The starting design is a 64-residue minibinder that lies mainly across the strands of GrpE from Bacillota, with one loop reaching toward a neighbouring helix.

Target sequence: MQERDEKKVDDLEEIEDADYVVLEKDSNDLEEDVKESDGLEEDVNESKDLEVEELKNQLVRLSADFANYKKRTEKEKKEYVELGVRKLTLDLLPVLDNLERALNSIEEFAKDDEIFKGITIIDDQILEVLKKNGIEVIEAKGKKFDPNLHHAVALVETEDGESDEVVDVLQKGFKINDIVIRPSMVTVSKNN

Starting binder sequence: SKLYMTRYMFRFLLETAERNPGFLVEILREPKEVEDGSGQRYRVYEMNINGKPYTVYVELEDDQ

The predicted pose of the binder on its target:
Amino acid sequence: MQERDEKKVDDLEEIEDADYVVLEKDSNDLEEDVKESDGLEEDVNESKDLEVEELKNQLVRLSADFANYKKRTEKEKKEYVELGVRKLTLDLLPVLDNLERALNSIEEFAKDDEIFKGITIIDDQILEVLKKNGIEVIEAKGKKFDPNLHHAVALVETEDGESDEVVDVLQKGFKINDIVIRPSMVTVSKNN
Amino acid sequence: SKLYMTRYMFRFLLETAERNPGFLVEILREPKEVEDGSGQRYRVYEMNINGKPYTVYVELEDDQ
């Protein structure tokens, strides 16, 4: 309160759309309002002082309400953007899956080919763009199976005796800001 | 490259391929039936899943 009153003037153009509500310079005038009057004039001045104080209290409340509204609105804007990114990502995933399937199908005989290498770089670039927008691949291969992140489609016998580990990733899963969009579809080890 | 699954998991795999354009399953030849040393019977598929080859063993029930 004092900090704002000491700035005083007029309080300022940087509040572009609330500038004319800040009106006025108001708190310090009360010290200059000399008590020039006798009993009846003092009663009128006290009534005006009470009205001024009530209006100041209303302004403080309105300012707090506006600040709370702005915070809520900014939070809602971020959430709305995240929903849009999530929707676009869901629509993009089959395209990315098809790209990676095509790479998988030709890898054995084309892995040294410059076209194959170039397309692989593009695939990596797409994944990096997704990462910049908060969309990450759910790492699965070699990890412990986690039903919150992975969906097991098949079991694989393993010789090393480790159980419940992800052996292979059949389809990449993705998460946005730690919320799963699609789980990774995996194969999981079992003991013999 | 060997995958073992129940009939329910195999159905789920096929349903996933039907609903997801980015998930492709290709059966490469007619399946055959085999039995392991414990008496467990399987239907064996040679298939590509998303461009990678697998031999898939699907468990069969006894009265089949």
């Amino acid at each position: 309160m004092q900090e704002r009153d000491e700035k005083k003037v007029d309080d300022l153009e940087e509040i572009e759309d609330a500038d004319y509500v800040v009106l006025e310079k108001d708190s310090n005038d009360l010290e200059e309002d000399v008590k020039e009057s006798d009993g009846l004039e003092e009663d009128v001045n006290e009534s005006k002082d009470l009205e001024v104080e009530e209006l100041k209290n209303q302004l403080v409340r309105l300012s707090a309400d506006f600040a709370n509204y702005k915070k809520r609105t900014e939070k809602e804007k971020k959430e709305y953007v995240e929903l849009g990114v999530r929707k676009l990502t869901l629509d993009l995933l089959p395209v990315l899956d098809n790209l990676e399937r095509a790479l998988n199908s030709i890898e054995e005989f084309a892995k040294d080919d410059e076209i194959f290498k170039g397309i692989t770089i593009i695939d990596d670039q797409i994944l990096e763009v997704l990462k910049k927008n908060g969309i990450e691949v759910i790492e699965a291969k070699g990890k412990k199976f986690d039903p919150n992140l992975h969906h097991a489609v098949a079991l694989v016998e393993t010789e090393d005796g480790e159980s419940d580990e992800v052996v292979d990733v059949l389809q990449k899963g993705f998460k946005i800001n730690d919320i799963v969009i699609r789980p990774s579809m995996v194969t999981v080890s079992k003991n013999n | 490259s060997k995958l073992y699954m129940t009939r329910y998991m195999f159905r789920f795999l096929l349903e996933t391929a039907e609903r997801n354009p980015g998930f492709l399953v290709e059966i490469l030849r007619e399946p055959k039936e085999v039995e392991d040393g414990s008496g467990q019977r399987y239907r064996v598929y040679e298939m590509n899943i998303n461009g990678k080859p697998y031999t898939v063993y699907v468990e069969l029930e006894d009265d089949q």

Every structure and binding effect here is computed, not measured, and could be mistaken.

Residues numbered up to 64 are the binder's, and higher numbers are the target's. The binder's first strand pairs with target L155 through the backbone of Y4, while L3 and M5 rest against A154. Its helix sets M9, F12 and L13 around V153, and T16 against M185. In the following loop, F23 meets L170, Q171 and M185, and L24 leans on R101. Further along, I49, N50, K52 and Y54 gather around target D168, L170 and N104.

The first mutant, with M to A at position 9 and I to Y at position 49, should bind far less tightly than the starting design. It has no reliable placement on the target. Alanine would give up most of methionine's reach toward V153, and tyrosine may be too bulky where I49 meets L170. Either could be responsible.

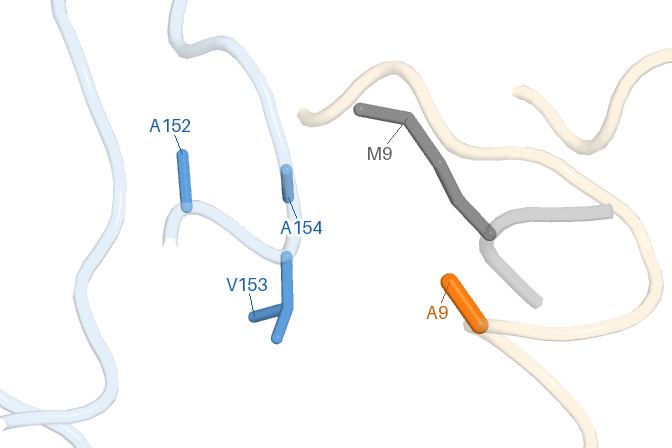
M to A at position 9 near target A152, V153 and A154, with the old side chain gray, the new one orange and target residues blue. In every panel, a dashed line is a polar contact in that particular model; only those that persist from model to model count as bonds in the text.

With L to P at position 24 and K to R at position 52 in place, predicted binding rises. Proline keeps the contact with target R101 and may stiffen the loop. Arginine keeps the salt bridge to D168 but lets go of N104. Elsewhere, Y4 picks up K190, while I49 leaves L170 and N50 loses its backbone hydrogen bond to N104. The credit can't be divided, and both mutations go into the running best.

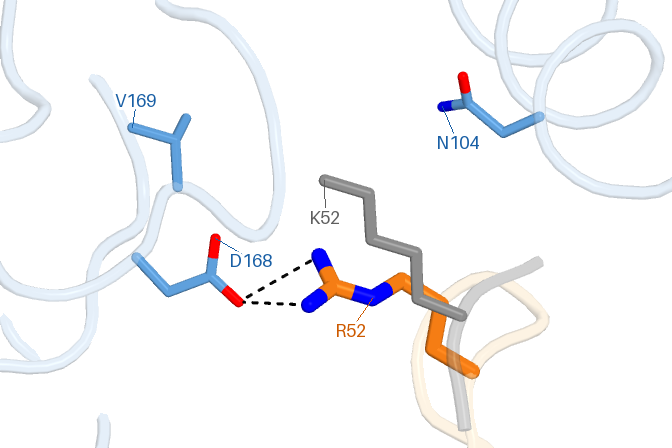
K to R at position 52, with target N104, D168 and V169.

If we change M to I at position 9 and P to Y at position 21, binding is likely to be far poorer, and the binder finds no settled position. Branched isoleucine may fit V153 less well than flexible methionine, and tyrosine removes a rigid loop residue lying against target P94. Both losses involving M9 have a second mutation, so the case for methionine is only suggestive.

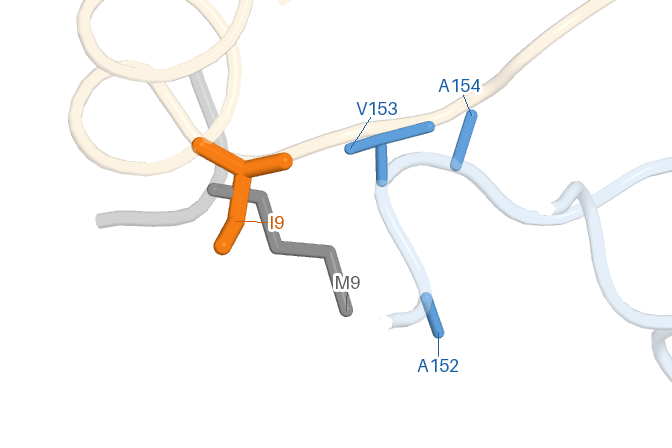
M to I at position 9, beside target A152, V153 and A154.

What happens with G to Q at position 22 is that predicted binding goes down sharply. The loop glycine only grazes target P94, D97, N98 and R101. Glutamine presses against P94, its backbone hydrogen-bonds to R101 and Q171, and R52 gains N104, but T16 comes off M185. The new contacts don't explain the loss. I suspect a side chain here shifts the loop and unseats the binder's helix.

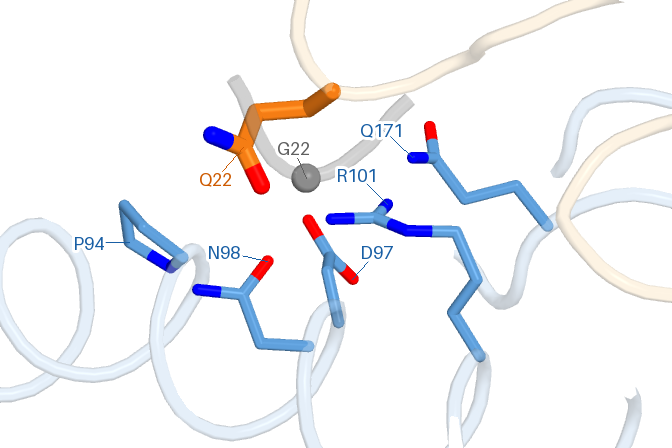
G to Q at position 22, among target P94, D97, N98, R101 and Q171.

Probably, Y to E at position 4 with F to I at position 23 leaves the binder holding far less tightly. No dependable complex emerges. The strand's Y4 lies across target L155, E157 and K190, and glutamate would swap that ring for a negative charge near E157. Isoleucine may be unable to span L170, Q171 and M185 as F23 does.

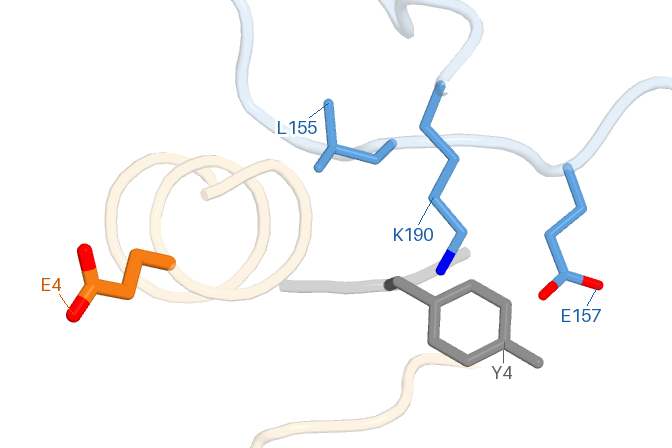
Y to E at position 4, overlaid on the earlier design's pose, with target L155, E157 and K190.

The mutant with L to D at position 3 and L to H at position 13 should bind far more weakly than the running best. Its docking is uncertain. Aspartate would put a charge against the nonpolar target A154, and histidine a polar ring where L13 now just brushes M185. Both are plausibly costly on a greasy surface.

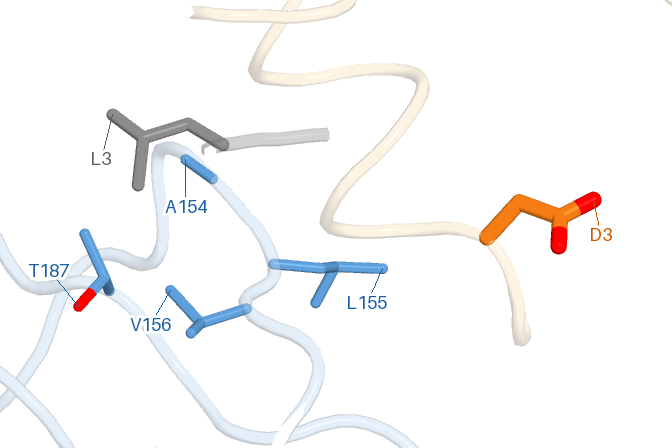
L to D at position 3, overlaid on the earlier design's pose, with target A154, L155, V156 and T187.

With K to L at position 2 and F to V at position 23, predicted binding falls steeply, and the model cannot place the binder with any assurance. K2 only skims target L155 and V156, so I lean toward the loss of the F23 ring as the cause. That fits the isoleucine result, though neither mutant isolates position 23.

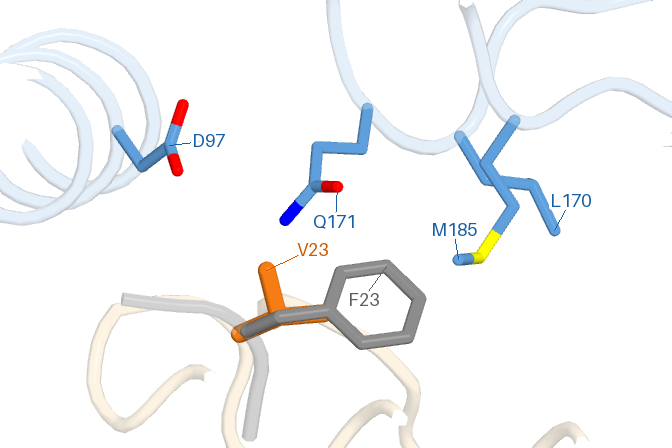
F to V at position 23, overlaid on the earlier design's pose, with target D97, L170, Q171 and M185.

If we change F to Y at position 12 and Y to I at position 54, binding is likely to be much poorer, again without a trustworthy pose. The added hydroxyl may be awkward where F12 meets target H151, or isoleucine may fail to cover L170 as the Y54 ring does.

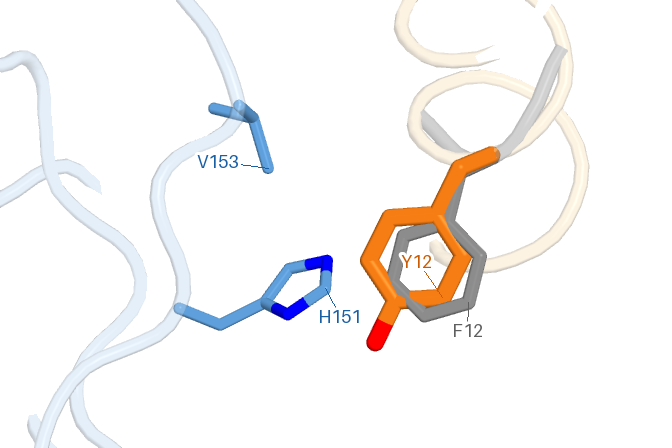
F to Y at position 12, overlaid on the earlier design's pose, with target H151 and V153.

With K to E at position 32, what happens is that predicted binding stays put. Neither side chain on this strand makes lasting contact with the target, which presumably lets the charge reverse harmlessly. The running best keeps lysine.

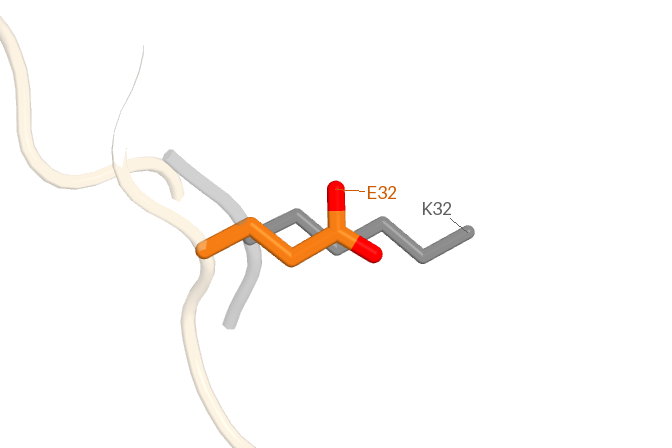
K to E at position 32, with no target residue near enough to draw.

Probably, L to V at position 13 leaves the binder gripping the target more tightly. Leucine only brushes target M185, whereas valine sits against V153. Its neighbour F12 gains M185, although Y4 loses K190. A smaller side chain that stays nonpolar may let the helix settle closer. This gain belongs to one mutation, which is carried forward.

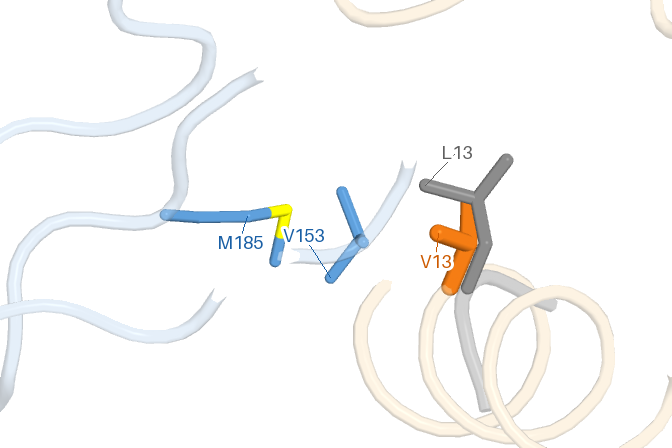
L to V at position 13, with target V153 and M185.

The mutant with N to D at position 20 and Y to F at position 57 should bind more tightly than the running best. The loop's N20 touches target P94 and hydrogen-bonds to D97. Aspartate instead hydrogen-bonds to Q171 and forms a salt bridge with R182, which seems to outweigh the like charge of nearby D97. Position 57 has no persistent target contact with either ring, so aspartate is the likelier contributor, though it isn't tested alone. Both are kept.

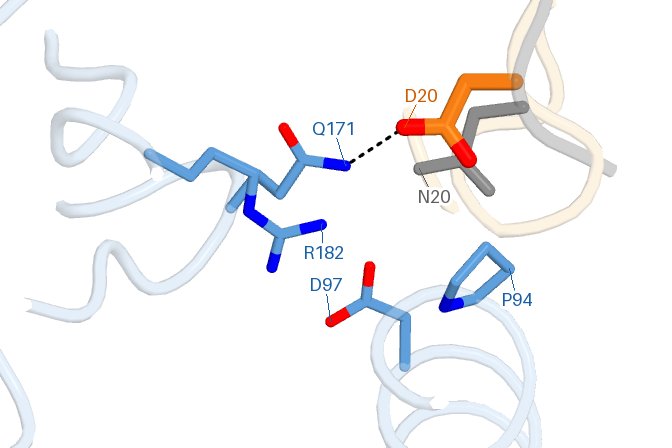
N to D at position 20, with target P94, D97, Q171 and R182.

With P to E at position 53 in place, predicted binding stays level. Although it lies between the interface residues R52 and Y54, neither proline nor glutamate engages the target steadily. The running best is unchanged.

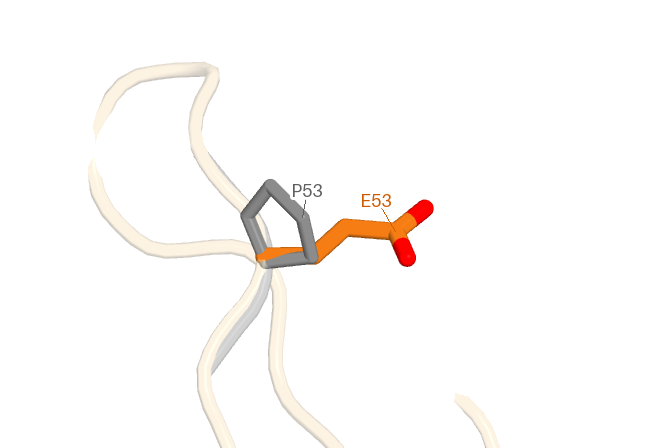
P to E at position 53, with no target residue within drawing range.

If we change Y to F at position 54 and D to P at position 62, binding is likely to be comparable. Phenylalanine covers target L170 as tyrosine does, suggesting the hydroxyl is dispensable. Position 62, in the tail, makes no regular contact before or after. Neither mutation is adopted.

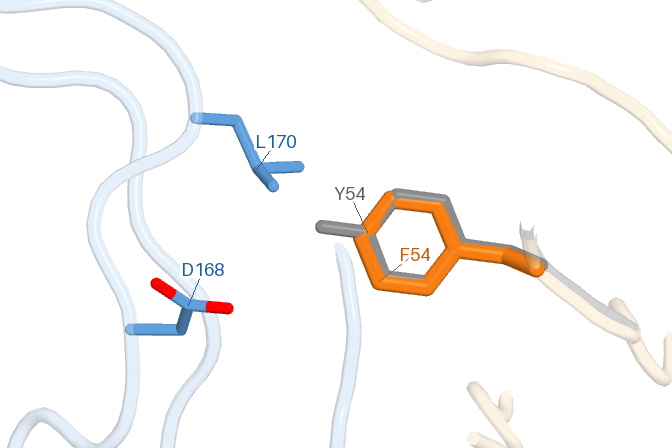
Y to F at position 54, with target D168 and L170.

What happens with K to R at position 2 and G to R at position 22 is that predicted binding drops a long way, leaving no credible pose. The first is a conservative swap at the interface's edge. The second puts a long, positive side chain where the G22 backbone hydrogen-bonds to target R101. As with glutamine, I infer that this loop has little room for a large residue.

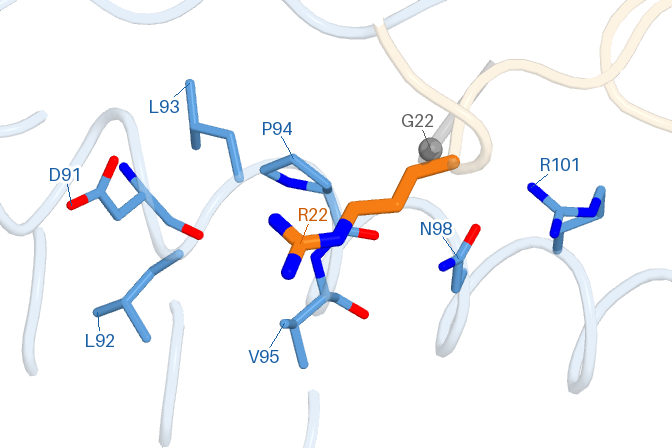
G to R at position 22, overlaid on the earlier design's pose, with target residues including P94, N98 and R101.

Probably, P to E at position 53 together with D to P at position 62 leaves the binder holding just as tightly. Neither position has a stable target contact in either form, in keeping with their earlier showings, and the running best stands.

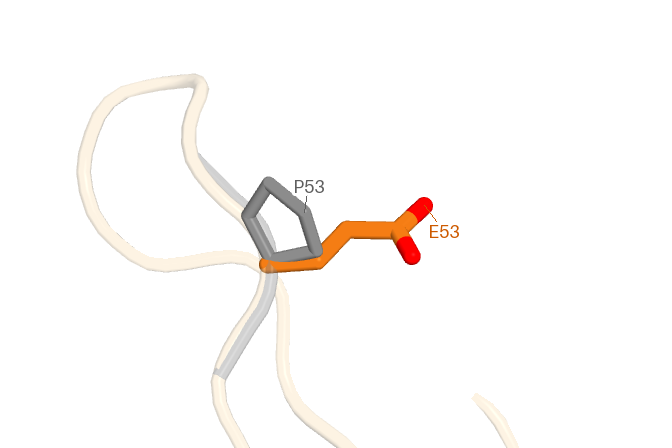
P to E at position 53, with no target residue close enough to show.

The best design overall carries V13, D20, P24, R52 and F57. It is predicted to bind far better than the start, with a confidently modelled interface.

Final binder sequence: SKLYMTRYMFRFVLETAERDPGFPVEILREPKEVEDGSGQRYRVYEMNINGRPYTVFVELEDDQ

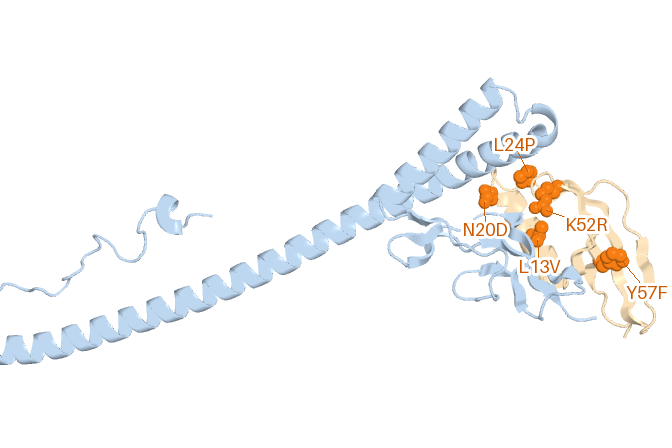
The final complex, with the target pale blue, the binder pale orange and side chains that differ from the start as orange spheres.

For this target, the predictions favor a binder strand paired with L155, with Y4 reaching E157 and K190 and nonpolar L3 and M5 against A154. They favor a nonpolar helix face over target V153 and M185, made of M9, F12, a compact V13 and T16. In the loop, they favor aspartate at 20 for target Q171 and R182, glycine at 22 between prolines at 21 and 24, and phenylalanine at 23 against L170 and M185. Beyond it, they favor N50 hydrogen-bonding to R101 and the L170 backbone, arginine at 52 for D168, and either tyrosine or phenylalanine at 54 over L170.

The clearest thing to avoid is a large side chain at binder position 22. Charges at 3 or 4, a polar ring at 13, replacing M9 and shrinking the aromatic rings also look unfavorable, though that evidence comes from paired mutations. Positions 32, 53 and 62 tolerate the changes tried, with no predicted gain.